Client: The target is YukD, a WXG100 secretion system protein from unclassified Lachnospiraceae. Its site puts greasy methionine, leucine and tryptophan side chains beside a lysine and glutamates. How does one antibody Fv accommodate both chemistries?

Target: MINVDIYIASMDQNMEFNLDEDTRIRTVLSEIINVMESWLKTSVESDAAGFCLCSKRLEFILNQELTLSESGIKNGDHLILV

Starting Fv: VH: EVQLQQSGPELVKPGASVKISCKASGYTSGFEVMNWVKQSHGKSLEWIGDINLNDDRISYNQKFKARATLTVDKSSSTAYMELRSLTSEDSAVYYCVKEHKDLSTLLLEAVWGTGTTVTVSS VL: DIVMTQSPASLAVSLGQRATISCRASKSLSISGINFLHWYQQKPGQPPKLLIYLASKLASGVPVRFSGSGSGTDFTLNIHPVEEEDVATYYCQHDTKDTSTFGSGTKLEIK

Folding the sequences together gives this model.
């Protein structure tokens, strides 16, 4: 489990997540959206599900088919959801 | 300070409708959800539905979906719950509940209205 | 649908002692380590008041003698020490984007 800070650009909000580093980026995106929807009582449309997860430290868009650990993401990293 | 002022008690006949108002005063920015909750005498709380005040998304408890309508007039900061085809089982106290949520801190604040008593006469 | 089971239905506790109230869910209430479970207090003749949110976070103005714990399907509200003003009914609540469910309530009395 690693802790990451995720900036959600569409909402201008940061959120802290505790994630399994062996989880694929695609699954991490789905989990973030599920937490957002449940907390805010909202729905993200399927077109909006084209979000990308970017690493602030690594300065690139993460590959959705890799895990957090395979992507080089570490505890305390700052990510951006776009 | 957020305060929720609900409309007064209602005495109605079976088959009629009731529309309860809930006016919010004193407010903060952020993500907000207005909920409606029923409390029958001697019963627990029962969620009717909610409306997200930021994107106007509405969700209903399936039990009430055919008979309930949630609306908001943003110009007057007033939410409404209409319940149709009333029966004696609808006699209860009805609450509005305004939730303020902060995504970055996961902070939740909830304010309950004083309640509106609805009595359905036989 | 998620079934929320509270126990006990009522309990009597001496002043200064510990009250323990349980809430069990038919399915996990956890999403990414966040437990979507809240506790409410309803004193006689009053609307409910939020006590605990996300299983363990104290609501604003709530005394630290209230605490919440648990995860997944099993959650506990603790009151220690119990005071006279704690006479109330306590409800757990779970919500999602589509629904919200309350437990049946636990009445606390002073013996």
């Amino acid at each position: 489990m690693i802790n990451v800070d995720i900036y959600i650009a569409s909402m201008d909000q940061n959120m802290e997540f505790n994630l399994d580093e062996d989880t694929r980026i695609r699954t991490v995106l789905s989990e973030i959206i599920n937490v957002m929807e449940s907390w805010l009582k909202t729905s993200v449309e399927s077109d909006a599900a084209g979000f990308c997860l970017c690493s602030k430290r690594l300065e690139f868009i993460l590959n959705q088919e890799l895990t957090l650990s395979e992507s080089g993401i570490k505890n305390g990293d700052h990510l951006i959801l776009v | 300070e957020v305060q929720l002022q609900q409309s007064g008690p209602e005495l109605v006949k079976p088959g009629a409708s009731v529309k309860i108002s809930c006016k919010a005063s004193g407010y903060t920015s952020g993500f907000e959800v207005m909920n409606w909750v029923k409390q029958s005498h001697g019963k627990s709380l029962e969620w009717i539905g909610d409306i997200n005040l930021n994107d106007d998304r509405i969700s209903y408890n399936q039990k009430f979906k055919a008979r309930a309508t949630l609306t908001v007039d943003k110009s007057s900061s007033t939410a409404y719950m209409e319940l149709r085809s009333l029966t004696s089982e609808d006699s209860a106290v009805y609450y509005c509940v305004k939730e303020h949520k902060d995504l970055s801190t996961l902070l939740l604040e909830a304010v309950w209205g004083t309640g509106t008593t609805v009595t359905v006469s036989s | 649908d998620i079934v929320m089971t509270q126990s006990p239905a009522s309990l009597a506790v001496s002043l200064g002692q510990r009250a323990t109230i349980s809430c069990r869910a038919s399915k996990s209430l956890s999403i990414s380590g966040i437990n979507f479970l809240h506790w409410y207090q309803q004193k006689p003749g009053q609307p409910p008041k939020l006590l605990i949110y996300l299983a363990s976070k104290l609501a604003s103005g709530v005394p630290v003698r209230f605490s919440g714990s648990g995860s997944g399907t099993d959650f506990t509200l603790n009151i220690h020490p119990v005071e006279e003003e704690d006479v109330a009914t306590y409800y757990c609540q779970h919500d999602t984007k589509d629904t919200s469910t309350f437990g049946s309530g636990t009445k606390l009395e002073i013996k």

Consultant: Every structure and outcome here is a computed prediction about the interface, not a measurement. Binder residues carry HC or LC for heavy or light chain, and unprefixed residues are the target's. Numbering is sequential along each chain.

Client: Would LC S32A bind better or worse than the starting design?

Consultant: Better, by prediction, so it becomes the baseline. This CDR-L1 position trades serine's hydrogen bond to Glu31 for alanine's contact with Phe17. A methyl group probably suits that aromatic neighbour better than a hydroxyl does.

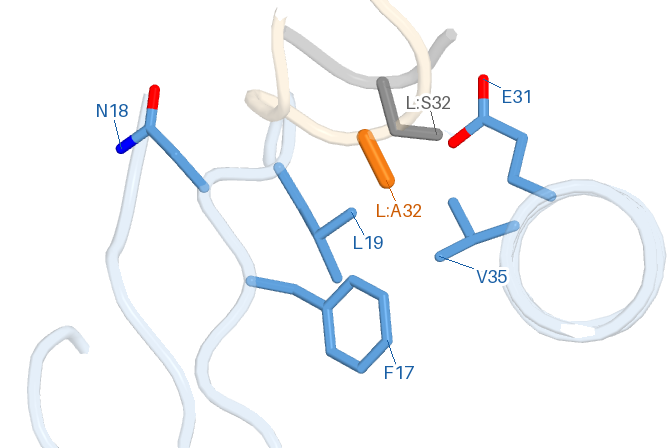
LC S32A near Phe17 and Glu31, with the old side chain gray, the new one orange and target residues blue. Dashes in these pictures mark polar contacts in a single prediction; the text goes by what most predictions agree on, which may be fewer bonds.

Client: Would HC F31Y with HC V33I outcompete that baseline?

Consultant: Yes, it is predicted to, and both edits carry forward. In CDR-H1, the ring still lies against Met11 and Leu40, and the branched side chain against Lys41. Slightly larger residues may fill the space better, though neither edit can take individual credit.

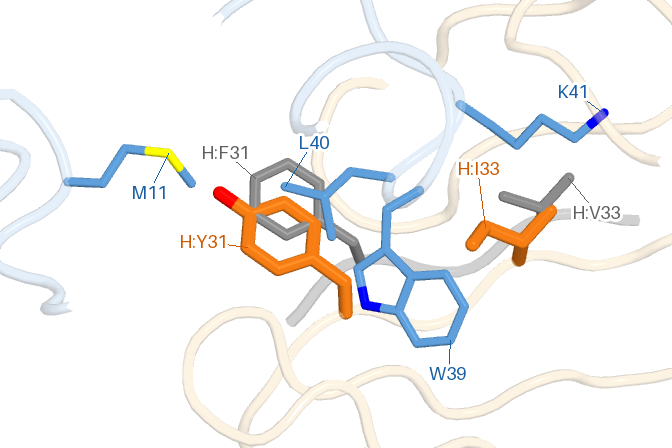
HC F31Y and HC V33I beside Met11, Leu40 and Lys41.

Client: Is HC Y31M with LC K97R deleterious to binding?

Consultant: Yes, deleterious as modelled. The methionine keeps Leu40 but loses Met11, while the CDR-L3 arginine preserves the salt bridge to Glu37 and adds contact with Thr42. Losing the broad ring may be the cost, but the edits are not separated.

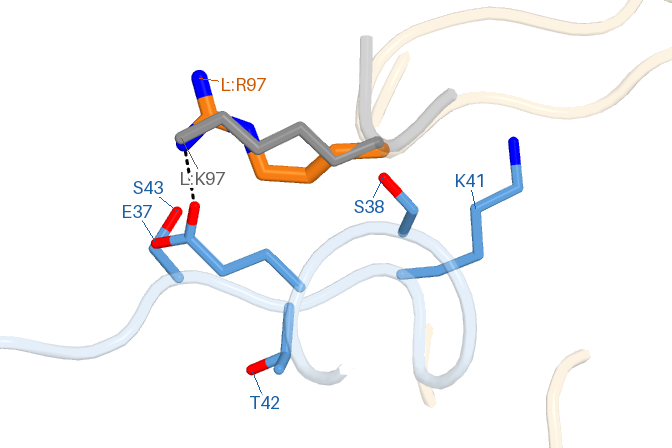
LC K97R near Glu37 and Thr42.

Client: Would HC I33Y bind better or worse?

Consultant: Far worse, in the prediction. Tyrosine adds a hydrogen bond to the Leu40 backbone, but Lys41 loses its bonds to the backbones of LC Thr96 and LC Thr99 and sits near the positive HC Lys101. The bulky ring seems to disrupt the pocket around the target's lysine.

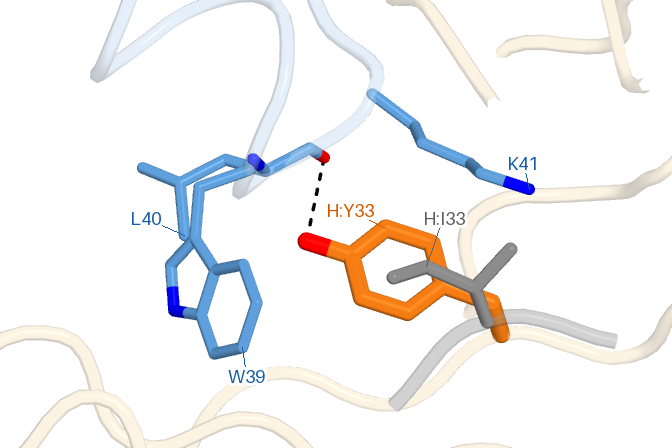
HC I33Y beside Leu40 and Lys41.

Client: Would HC D102M outcompete the baseline?

Consultant: Plausibly not; they are modelled as evenly matched, so the aspartate stays. This CDR-H3 residue bonds to Trp39 through its own backbone, which methionine does too.

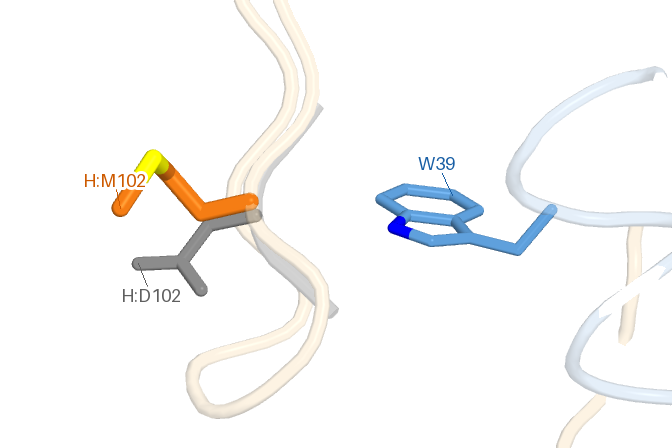
HC D102M beside Trp39.

Client: Is HC K101S with HC L106Y deleterious?

Consultant: Yes, the predicted loss is large. The serine still touches Trp39 but lacks lysine's hydrogen bond to its backbone. The tyrosine leaves Trp39 for Met15 and the Glu16 backbone. Both edits may loosen CDR-H3's hold on the tryptophan.

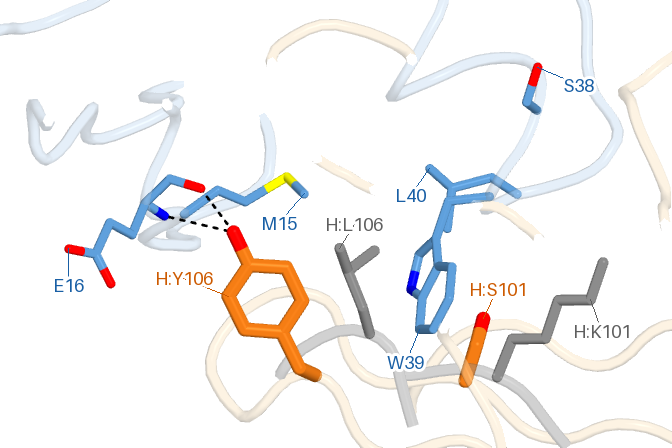
HC K101S and HC L106Y among Met15, Glu16 and Trp39.

Client: Would HC L106I with LC A32G bind better or worse?

Consultant: Worse, as computed. The isoleucine meets Met15 instead of Trp39, and glycine, lacking alanine's methyl, only grazes Phe17. Either loss of nonpolar contact could be responsible.

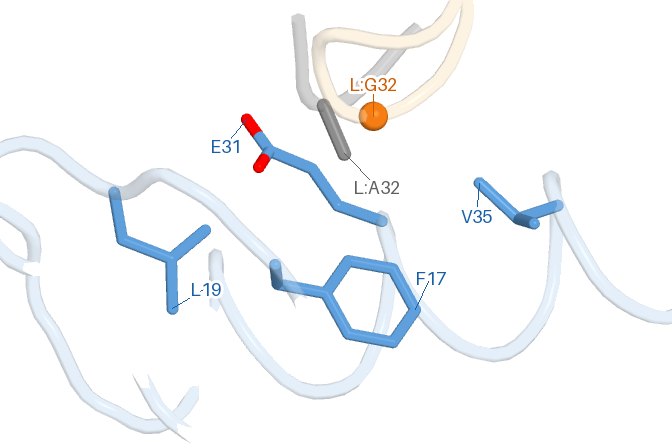
LC A32G near Phe17, Glu31 and Val35.

Client: Would LC L54Q outcompete the baseline?

Consultant: No, it is expected to lose. This CDR-L2 position touches Trp39 either way, so the contacts alone don't explain it. A polar amide may be a poorer partner than leucine for the indole ring.

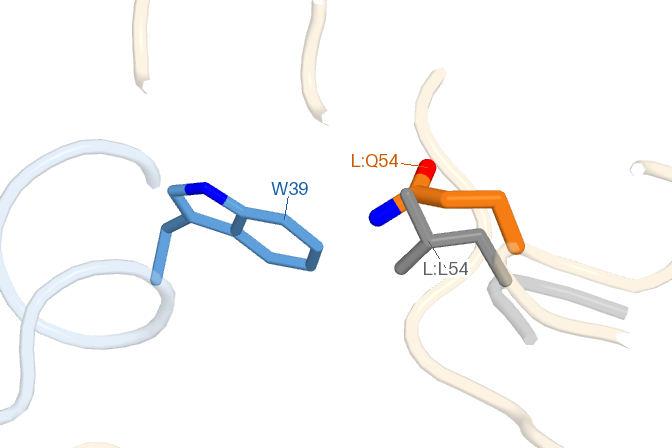
LC L54Q beside Trp39.

Client: Is HC R57T with LC A32P deleterious?

Consultant: Yes, severely so in the model. In CDR-H2, the shorter threonine keeps Thr42 but drops arginine's hydrogen bond to Ser43. The proline gives up Phe17, and neighbouring CDR-L1 contacts with Asn34 and Val35 go too, perhaps because its rigid ring reshapes the loop. Each edit's share is unknown.

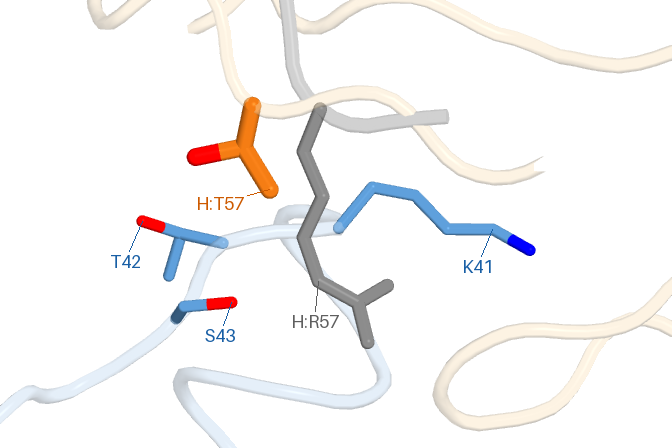
HC R57T near Thr42 and Ser43.

Client: Would LC F36W bind better or worse?

Consultant: Far worse, by prediction. Both rings rest against Val35, Ser38 and Trp39, but with tryptophan, Lys41 loses its packing with LC Asp95 and its bond to LC Thr99. The larger ring may crowd the adjoining lysine pocket.

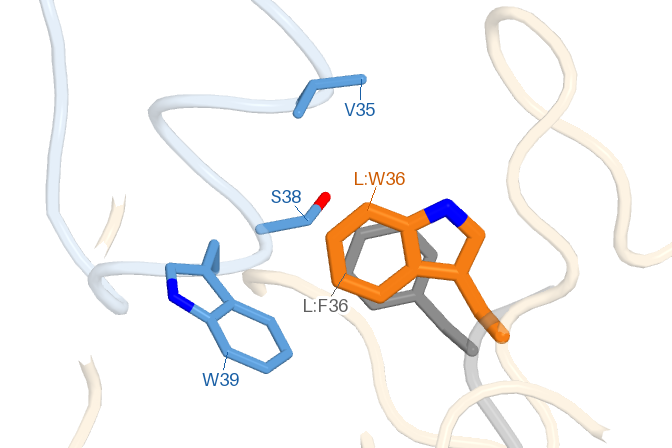
LC F36W beside Val35, Ser38 and Trp39.

Client: Would HC D50E outcompete the baseline?

Consultant: No, it is predicted to lose. Either acid at this CDR-H2 position touches Lys41 and forms a salt bridge with it, so no lost contact accounts for the result. Possibly glutamate's extra methylene strains the geometry.

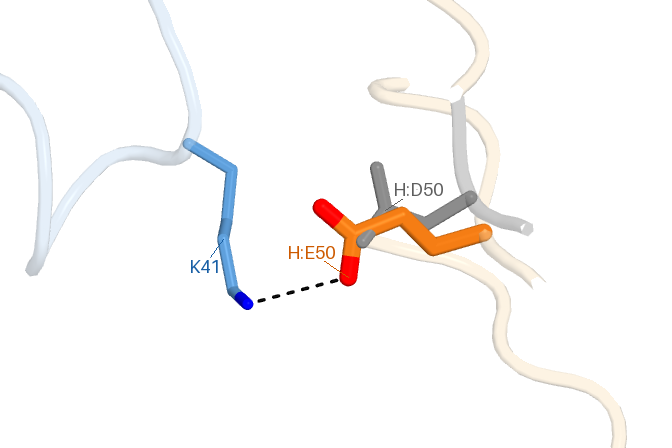
HC D50E beside Lys41.

Client: Is HC Y31G with HC L106I deleterious?

Consultant: Yes, computed binding falls. Glycine abandons both Met11 and Leu40. The isoleucine keeps Trp39 this time and adds Gln13 and Met15, yet HC Asp102 loses its backbone bond to Trp39. The missing ring and a shifted CDR-H3 could both contribute.

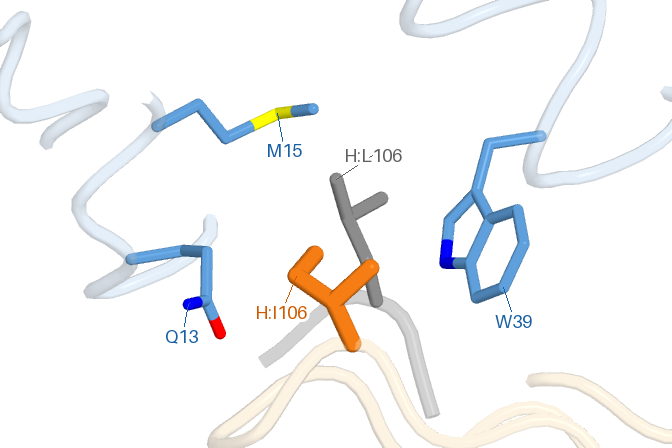
HC L106I near Gln13, Met15 and Trp39, with the old binder laid onto the new pose.

Client: Would HC Y31D with HC S104V bind better or worse?

Consultant: Far worse, as modelled. The aspartate loses Met11 and puts a charge against greasy Leu40. The valine, like the serine it replaces, only brushes Gln13 and Asn14. Chemistry points toward the aspartate, but this pair cannot prove it.

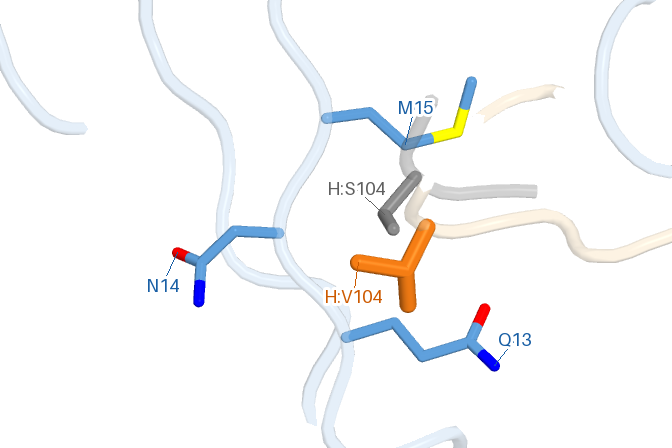
HC S104V near Gln13, Asn14 and Met15.

Client: Would HC N52D outcompete the baseline?

Consultant: No, it is expected to lose by a wide margin. HC Asn52 hydrogen-bonds to the Leu40 backbone, whereas aspartate makes no lasting contact. The bonds from HC Asp55 to Thr42 and HC Arg57 to Ser43 also disappear. The likely reason is that an amide can donate a hydrogen to a backbone carbonyl and a carboxylate cannot.

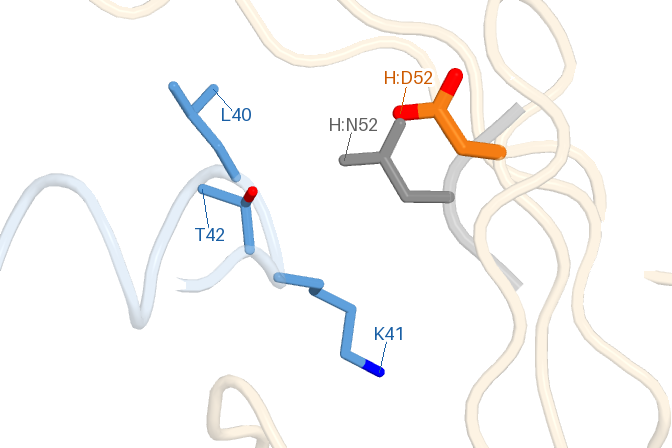
HC N52D near Leu40, Lys41 and Thr42.

Client: Is LC D95W deleterious?

Consultant: No, it is predicted to be neutral, and the baseline stands. This CDR-L3 position gives up its salt bridge to Lys41, but the indole spreads over Ser38, Trp39 and Lys41. Added packing may offset the lost charge pair.

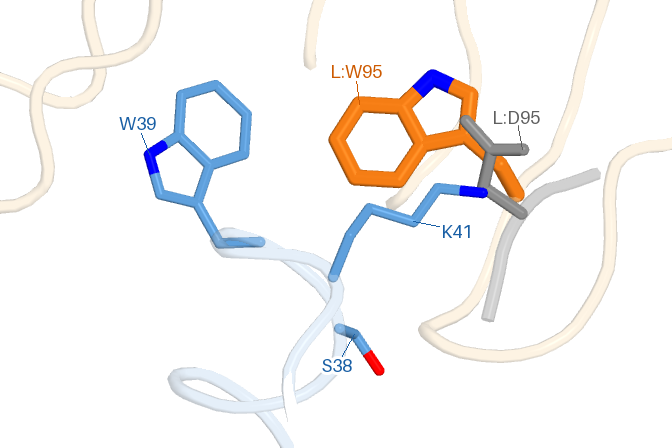
LC D95W beside Ser38, Trp39 and Lys41.

Client: Would HC L106F bind better or worse?

Consultant: Worse, as computed. Phenylalanine contacts Met15 rather than Trp39, and HC Asp102 loses its backbone bond to Trp39. That bond vanishes in every variant replacing HC Leu106, suggesting that leucine's shape helps seat the loop.

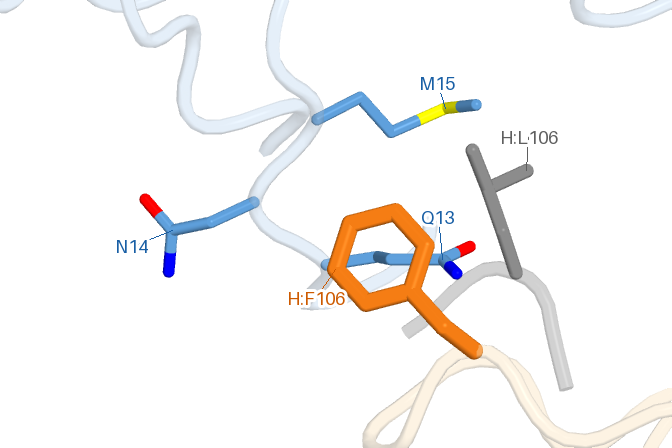
HC L106F near Gln13, Asn14 and Met15, with the old binder laid onto the new pose.

Client: Would HC L107E outcompete the baseline?

Consultant: Yes, the prediction says it would, and the edit is kept. Both leucine and glutamate merely skim Trp39, so the contacts don't explain the gain. A charged residue might simply suit an exposed spot on CDR-H3.

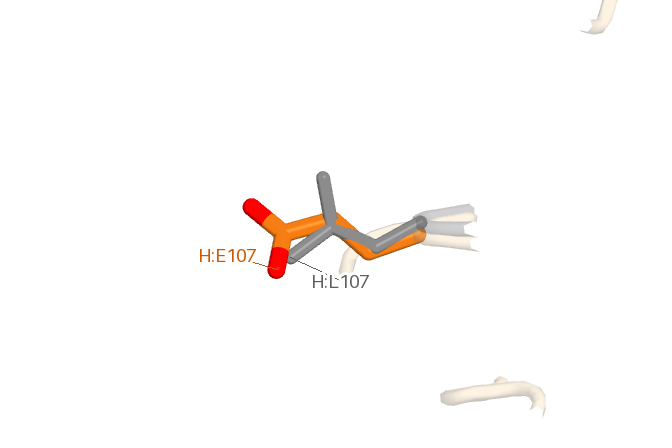
HC L107E, with no target residue close enough to be drawn.

Client: Which design is best overall?

Consultant: The one carrying LC S32A, HC F31Y, HC V33I and HC L107E. Its predicted binding is far better than the starting design's, with moderate confidence in the modelled interface.

Final Fv: VH: EVQLQQSGPELVKPGASVKISCKASGYTSGYEIMNWVKQSHGKSLEWIGDINLNDDRISYNQKFKARATLTVDKSSSTAYMELRSLTSEDSAVYYCVKEHKDLSTLELEAVWGTGTTVTVSS VL: DIVMTQSPASLAVSLGQRATISCRASKSLSIAGINFLHWYQQKPGQPPKLLIYLASKLASGVPVRFSGSGSGTDFTLNIHPVEEEDVATYYCQHDTKDTSTFGSGTKLEIK

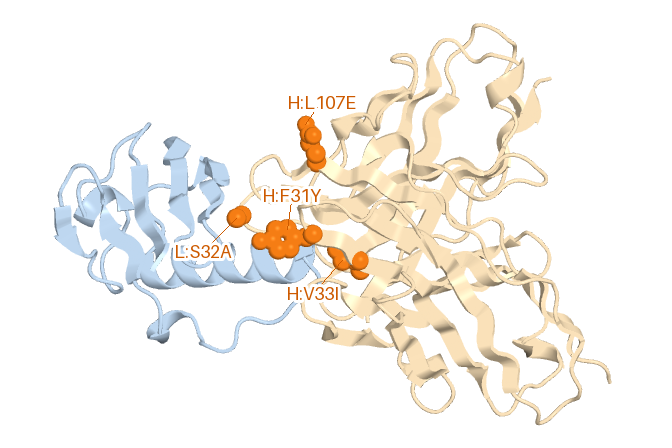
The whole final complex, with the target pale blue, the binder pale orange and side chains that differ from the start as orange spheres.

Client: So what does this target want from a binder?

Consultant: The predictions favor an interface built around Trp39 and Lys41. For Trp39, that means a nonpolar lining of HC Leu106, HC Leu108, LC Phe36 and LC Leu54, with hydrogen bonds from HC Lys101 and the HC Asp102 backbone. For Lys41, it means the short acid HC Asp50, aliphatic HC Ile33, and backbone bonds from LC Thr96 and LC Thr99. The second salt bridge, from LC Asp95, can be traded for aromatic packing.

Around that core, they favor an aromatic at HC 31 spanning Met11 and Leu40, alanine at LC 32 against Phe17, an amide at HC 52 for the Leu40 backbone, and glutamate over leucine at HC 107. They argue against bigger rings at HC 33 or LC 36, glutamine at LC 54, a longer acid at HC 50, aspartate at HC 52, and replacing HC Leu106. Even edits that look conservative can cost predicted binding here.